The target:
MNAETELQTLIATMKPSLHAQPYVFCSIDEVVFARLPFIPLGTFHEPEGVTIIATREQASDSGLEFDMSWACVTLEVRSSLMAVGFLALITARLARTGISVKPVSAFQHDQLFVPW

The binder as it starts out:
DEEEISAAAALLYLLILALAGQINAAEARRIVERYAEYFEKYGPSPETRDKIIKAMTEIADELEERERQ

This is the structural model for those sequences.
Amino acid sequence: MNAETELQTLIATMKPSLHAQPYVFCSIDEVVFARLPFIPLGTFHEPEGVTIIATREQASDSGLEFDMSWACVTLEVRSSLMAVGFLALITARLARTGISVKPVSAFQHDQLFVPW
Amino acid sequence: DEEEISAAAALLYLLILALAGQINAAEARRIVERYAEYFEKYGPSPETRDKIIKAMTEIADELEERERQ
Repeated sequence: MNAETELQTLIATMKPSLHAQPYVFCSIDEVVFARLPFIPLGTFHEPEGVTIIATREQASDSGLEFDMSWACVTLEVRSSLMAVGFLALITARLARTGISVKPVSAFQHDQLFVPW
Repeated sequence: DEEEISAAAALLYLLILALAGQINAAEARRIVERYAEYFEKYGPSPETRDKIIKAMTEIADELEERERQ
């Protein structure tokens, strides 16, 4: 039995996973990025610098600046099950309550960030 | 030894379960009750707490209505 078949069996039921620690988004220059003493949860290179997603502890320990802390919920189901309006329903519903959502889609999982 | 739990994350978590068809009304009610108790002791401002609990309760109400149909 291969890992893909086992993963497909686990995907039979979608389960959100709530992360225990707060995350932050930092914008850092390429030199700082190259010297990070940790592997960020995610990175996006932009003209202004590199956006990284890190735990609040990682960012603080490295002296990085950030504005807000975010809670993270990971969807363990691939984004194809998130197609056609699922994310839009989530963001619209939370907006009615005044809650911002930062979605980050990846190959295996989607990450949804809301204020800590 | 208690971890902080974001009230916004609790609402998001419940909403995802409901939209994905992974939770029924009775289960949603129990979740709302648990978080309402938790947020009285460890949660955000009363105004923010009440808004979020109201939104979570609406999700449970919607599930209950769907089950009647």

The target is a DUF2241 domain-containing protein from Desulfonatronum thiosulfatophilum, and the sequence may be only one domain of it. The binder is a minibinder of 69 residues with three helices. Treat every structure and every binding result here as a sensible guess from a prediction model; nothing has been measured.

Where do the two meet? On the target, the site is a largely greasy surface. Strands supply P16, L18, V73, L75, L112 and V114; helices add F86, L89, I90 and L94, with R93, R96 and T97 alongside. W116 sits at the chain's end. The binder lays helix 1 across the greasy part, with L12, L15, I16 and L19 facing the target. In its N-terminal loop, E4 hydrogen-bonds to W116 and S6 to the backbone of P115. From helix 3, K51 bonds to the backbone of T97, and E62 forms a salt bridge with R93.

Each mutant below is compared with the best design so far.

## E3D/A55L/E58A

Three mutations arrive together. On the binder, E3 has no steady partner, while helix 3 residues A55 and E58 only graze the target, A55 at R93 and T97, E58 at R93. How does this mutant bind compared with the best design so far?

Prediction: it binds more weakly, so the best design stays put. L55 now rests against T97, but D3 and A58 hold nothing, and the binder's A8 and I52 both lose I99. Possibly the larger leucine unsettles its surroundings, though three mutations share the blame.

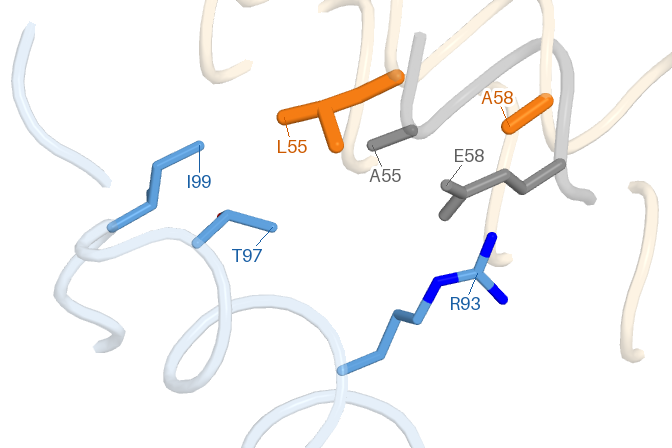
A55L and E58A near target residues R93, T97 and I99, with the old side chains gray, the new ones orange and the target blue. Dashes in these pictures mark polar contacts in a single prediction; a bond that most other predictions lack is treated as absent in the text.

## A55Q/E62V

Back to A55, which grazes R93 and T97, now joined by E62, whose negative charge pairs with the target's R93. Is A55Q/E62V an upgrade?

Prediction: no, a downgrade, and neither mutation is kept. Q55 gains a contact with T97, but V62 touches nothing steadily. A likely reason is charge: valine has none to offer R93.

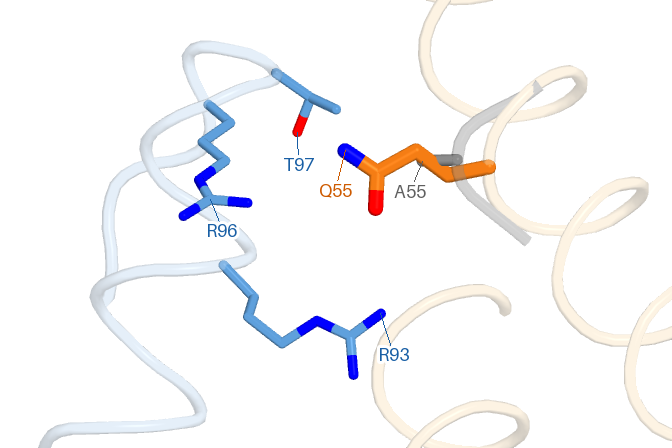
A55Q beside target residues R93, R96 and T97.

## I5L/L19G/A20V

Now the binder's loop and helix 1. I5 brushes L18, L19 fits against F86 and L89, and A20 sits on M14. Should we prioritize a mutant that changes all three?

Prediction: no, put it low on the list; binding falls, and the best design is unchanged. V20 adds I11 to its M14 contact, but L5 loses its light touch and G19 merely grazes I11. Glycine has no side chain to fill a greasy surface, which may outweigh the gain at V20.

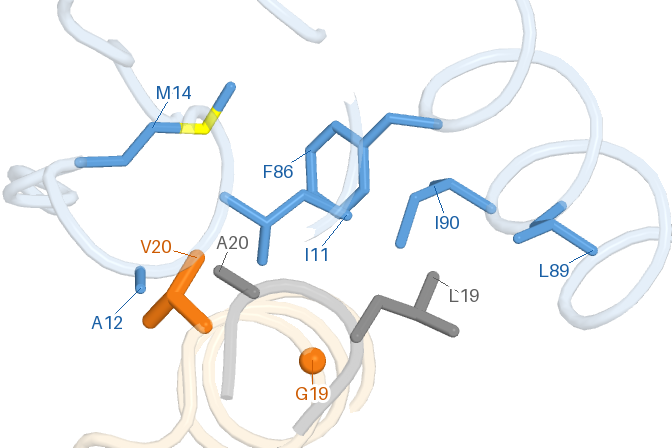
L19G and A20V among target residues I11, A12, M14, F86, L89 and I90.

## Y13W/A55K/E62H

Y13, on helix 1, rests on the target's P16. A55 grazes R93 and T97, and E62 holds its salt bridge with R93. What happens to binding when they become W, K and H?

Prediction: it becomes much weaker, and we return to the best design so far. Locally, W13 looks busy: it packs against P16 and L18 and hydrogen-bonds to the backbone of P16. K55 settles on T97. H62, however, finds no steady partner, so losing the charge pair with R93 may be part of the cost.

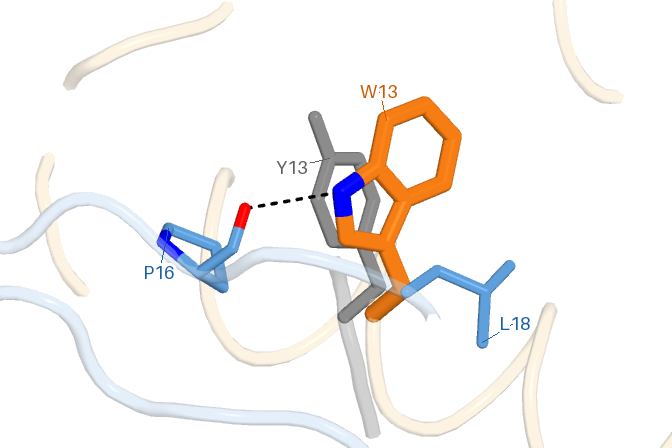
Y13W against target residues P16 and L18.

## E58W/E62F

Two acids on helix 3 become large aromatics. E58 just reaches R93, and E62 is the one bridged to it. Is this an upgrade?

Prediction: no, a severe downgrade; both acids stay. W58 does pack on R93, but F62 makes no steady contact, and L12 lets go of L94. The inference is that an aromatic surface doesn't replace the lost negative charge beside this arginine.

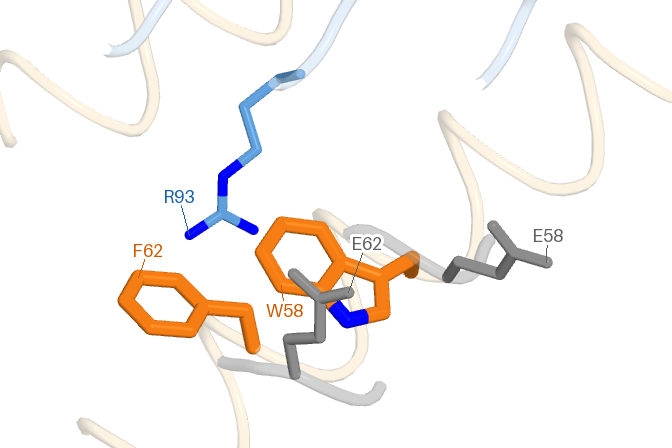
E58W and E62F at target residue R93.

## E3K/L19Q/E62Q

E3 still has no steady partner, L19 covers F86 and L89, and E62 pairs with R93. Does a mutant with K, Q and Q in their places deserve priority?

Prediction: no particular reason; binding is about the same, and the best design stays as it is. K3 reaches A20 on the target. Q19 keeps F86 and trades L89 for I90, while Q62 only grazes R93. Glutamine is long enough to keep covering greasy neighbors, which may help explain the tolerance at 19. Small gains could also be hiding small losses.

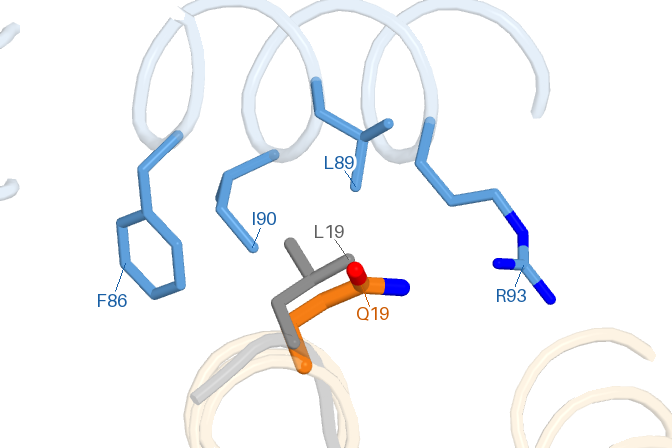
L19Q among target residues F86, L89, I90 and R93.

## L15M/I16V/I59Y

In the middle of helix 1, L15 packs against I90 and R93, and I16 against P16 and L75. On helix 3, I59 barely meets R93. How does the mutant carrying M, V and Y compare?

Prediction: it binds more weakly, so all three mutations are dropped. Yet the contacts look richer: M15 adds L94, V16 adds F86, and Y59 packs on R93. The contact picture doesn't explain the loss, a reminder that more touching needn't bring stronger predicted binding.

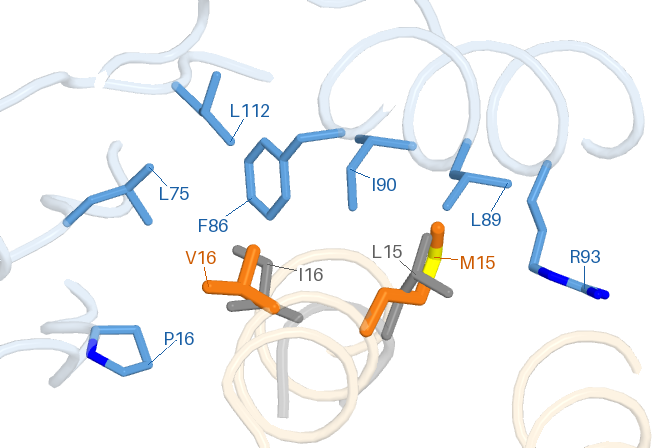
L15M and I16V among target residues P16, L75, F86, L89, I90, R93 and L112.

## E4P/A8N

At the binder's N-terminal end, E4 hydrogen-bonds to W116, and A8, at the start of helix 1, packs on I99 and V114. Is swapping in proline and asparagine an upgrade?

Prediction: yes, an upgrade. This mutant becomes the best design so far, and P4 and N8 carry forward. N8 keeps both greasy contacts and adds a hydrogen bond to the backbone of P115. P4 only grazes A20 and W116, but nearby E2 now packs on W116, and E3 bonds to it through its own backbone. N8's polar group, small enough to fit here, may well help, though the two mutations are never separated.

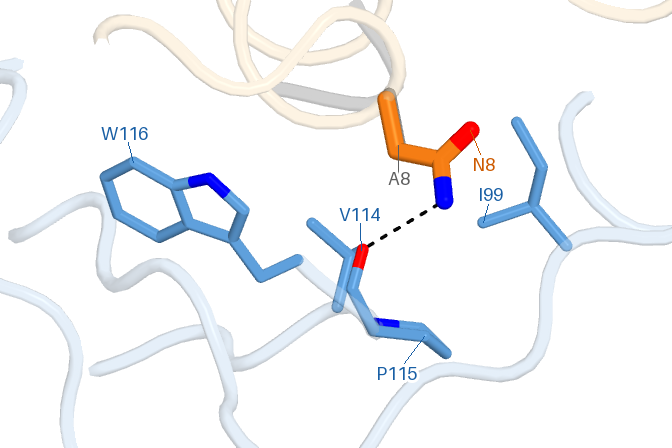
A8N beside target residues I99, V114, P115 and W116.

## S6Y/Y35I/I59Y

In the new best design, S6 packs on W116 and hydrogen-bonds to its backbone. Y35, on helix 2, brushes L18, and I59 brushes R93. Should we prioritize the mutant that alters all three?

Prediction: no, leave it aside; binding drops sharply, and the best design holds. The model can't settle on a trustworthy placement for this mutant, so its new contacts can't be read. Nor can we say which mutation does the harm.

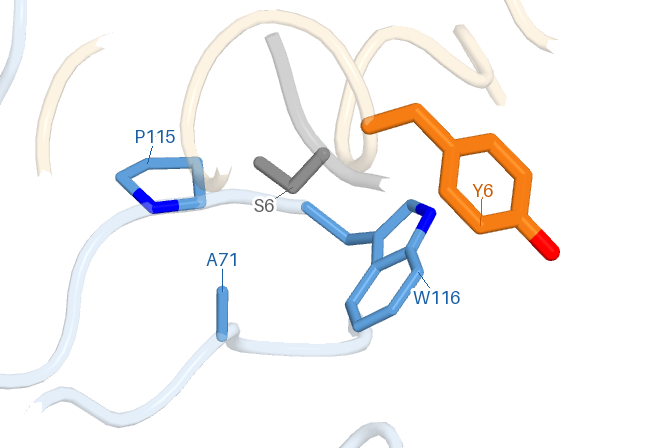
S6Y laid onto the earlier design's pose, near target residues A71, P115 and W116.

## S6Y/Q22R

S6 changes to tyrosine again, this time with Q22, a loop residue whose side chain bonds to the backbones of A12 and M14. How well does this mutant bind?

Prediction: far more weakly than the best design so far, which remains in place. Here the pose is readable. Y6 packs on L18, A20 and W116 and bonds to the backbone of A20, but no longer to that of W116. R22 keeps M14 and loses A12. Perhaps tyrosine is simply too large to keep serine's small, polar fit.

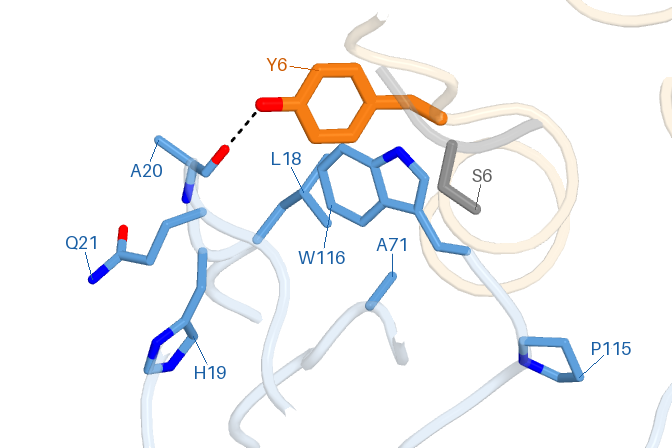
S6Y among target residues L18, H19, A20, Q21, A71, P115 and W116.

## E3T/L15P

E3 bonds to W116 through its backbone, and L15 packs on I90, R93 and L94 from within helix 1. Is E3T/L15P an upgrade?

Prediction: no, a steep downgrade, and neither mutation stays. Once more there is no dependable pose, so no contacts to compare. Proline commonly disrupts a helix, a plausible reason given where L15 sits, though E3T changes at the same time.

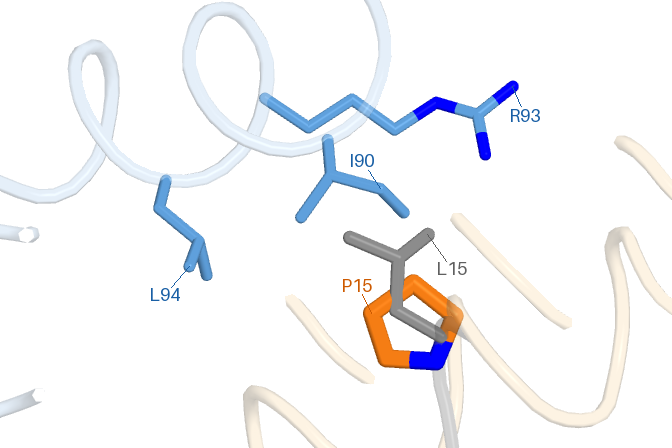
L15P near target residues I90, R93 and L94.

## E2Q/P4L/I59W

E2 forms a salt bridge with R56 and packs on W116. P4 grazes A20 and W116, and I59 grazes R93. Would you choose the mutant with Q, L and W?

Prediction: better not to; binding falls, and the best design is kept. W59 gains R93 and L4 behaves much like P4, but Q2 has no steady partner. E3's backbone bond to W116 disappears, as does Q22's bond to A12. Neutral glutamine can't make E2's salt bridge, which may contribute alongside those other losses.

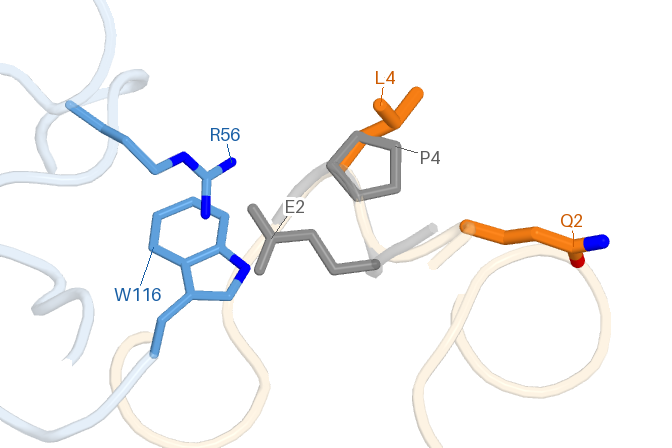
E2Q and P4L near target residues R56 and W116.

## L12E/Y13F/E62D

L12 is buried among V73, L94, L112 and V114. Y13 rests on P16, and E62 pairs with R93. What does the mutant with E, F and D do to binding?

Prediction: it weakens it, so L12, Y13 and E62 all remain. D62 preserves the salt bridge, and F13 gains L18. E12 still lies against V73, L94 and V114 but loses L112. A charged side chain is a poor match for so greasy a pocket, the likeliest cost here.

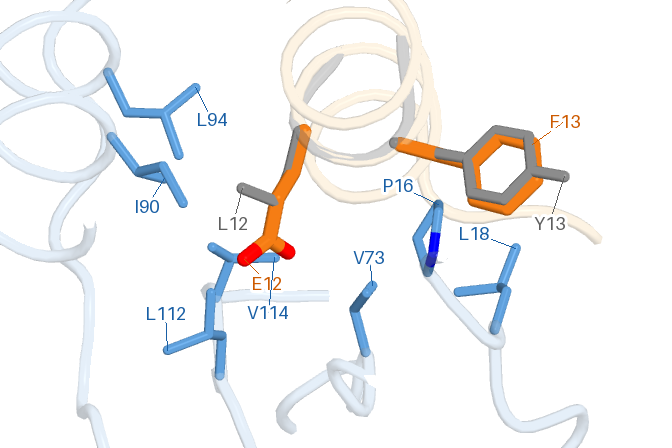
L12E and Y13F among target residues P16, L18, V73, I90, L94, L112 and V114.

## N8F/Y13F/Q22D

N8 packs on I99 and V114 and bonds to the backbone of P115, Y13 sits on P16, and Q22 bonds to the backbones of A12 and M14. Is changing them to F, F and D an upgrade?

Prediction: no, a major downgrade; the best design is untouched. F8 packs on I99, V114 and P115 but can't replace N8's side-chain hydrogen bond. F13 keeps P16, while D22 only grazes A12 and M14. E2 and E3 also lose their holds on R56 and W116. Lost polar contacts may be the common thread.

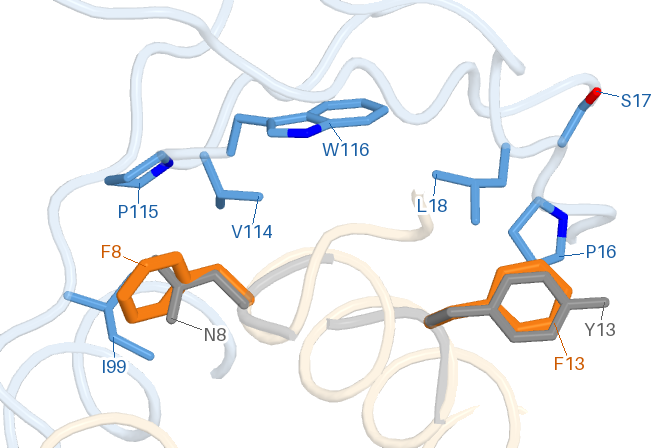
N8F and Y13F among target residues P16, S17, L18, I99, V114, P115 and W116.

## E2H/L19V

E2 again starts with its R56 salt bridge and its contact with W116, while L19 packs on F86. Should E2H/L19V move up the list?

Prediction: there is no reason to move it; binding is about the same, and the best design stays. H2 loses both partners, whereas V19 holds F86 and adds I90. Valine is still greasy, which suits that patch and may offset the loss at position 2.

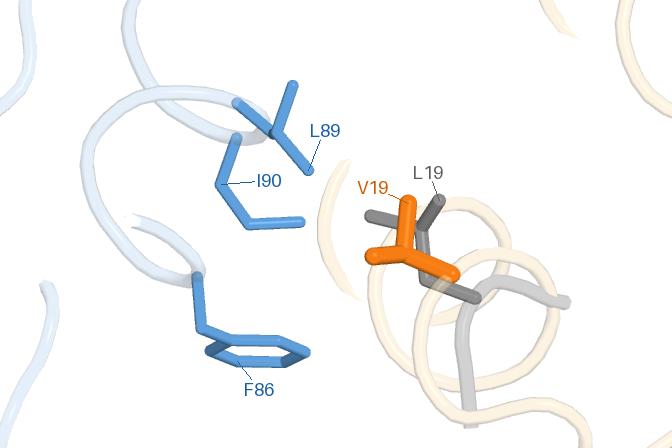
L19V among target residues F86, L89 and I90.

## S6E/I16L

S6 both packs on W116 and bonds to its backbone. I16 packs on P16 and L75. How does the mutant with glutamate and leucine bind?

Prediction: much more weakly than the best design so far, which carries on unchanged. L16 actually spreads over M14, P16, V73, L75 and I90. E6 barely meets W116, and E2 loses its contact there too. Glutamate's added size and charge may spoil serine's fit, but I16L can't be cleared.

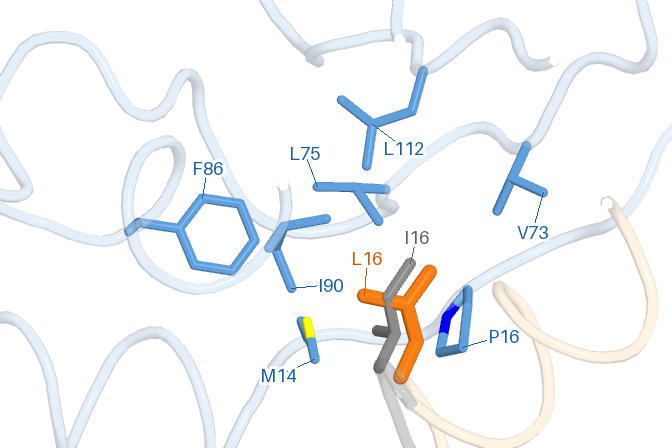
I16L among target residues M14, P16, V73, L75, F86, I90 and L112.

## A9G/I31E/T48Y

A9, on helix 1, brushes L18, A71, V73 and V114. I31 on helix 2 and T48 on helix 3 have no steady target contact. Is this mutant an upgrade?

Prediction: yes, an upgrade, and all three mutations are carried forward. G9 grazes the same four residues, E31 still touches nothing, and Y48 just reaches I99. Elsewhere Y13 gains S17 and I16 gains V73, while L11 loses T97. These modest shifts don't clearly explain the improvement, and no single mutation can claim it.

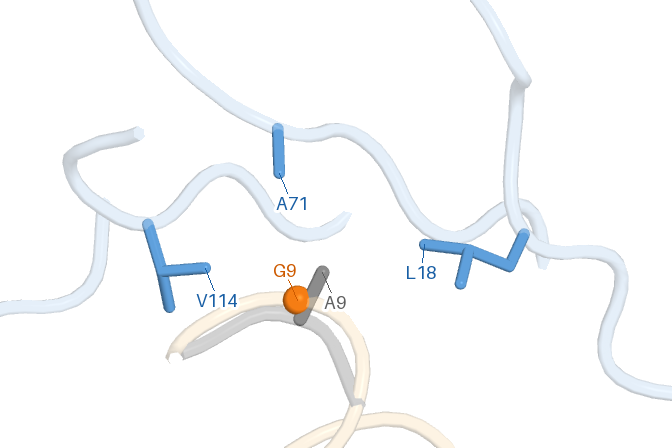
A9G near target residues L18, A71 and V114.

## What the target wants

This last mutant is the overall best, predicted to bind better than the starting design:
DEEPISANGALLYLLILALAGQINAAEARREVERYAEYFEKYGPSPEYRDKIIKAMTEIADELEERERQ

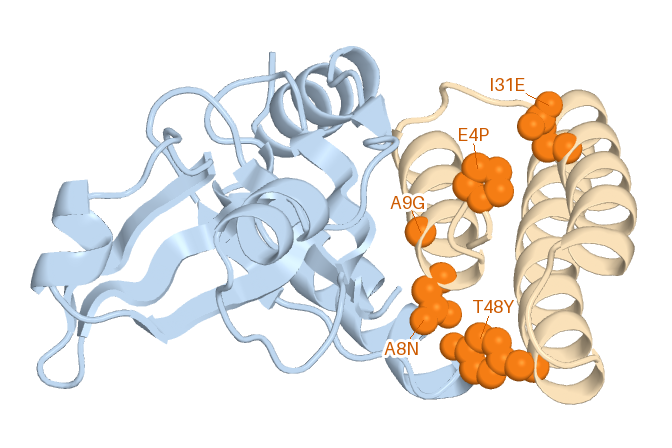
The whole final complex, with the target pale blue, the binder pale orange and the side chains that differ from the start shown as orange spheres.

So what do the predictions favor? First, a greasy face on helix 1. L12, L15 and I16 cover the target's V73, L75, I90, L94 and V114, and every mutant that alters them is predicted to bind less well, even with conservative swaps, though always in company. Position 19 is more forgiving: glutamine and valine appear in mutants that hold level, glycine in one that loses.

Second, small polar groups at the N-terminal end. S6 bonds to the backbone of W116 and N8 to that of P115; tyrosine or glutamate at 6, and phenylalanine at 8, occur only in mutants predicted to be far weaker. Q22 looks worth keeping for A12 and M14, since both mutants that change it do badly. E2's salt bridge with R56 seems helpful but not essential, because one mutant without it holds level.

Third, a negative charge at 62 facing R93. Valine, histidine and phenylalanine there all accompany losses, yet glutamine sits in a mutant that holds level, so this is a preference, not a rule. K51, never changed, keeps its bond to the backbone of T97.

What should a designer avoid? The predictions advise against charge in the L12 pocket, proline within helix 1, and bulk added at 55 or 59 just to gain contact. All of these mutations were tried in combination, so each lesson is a lead to test on its own.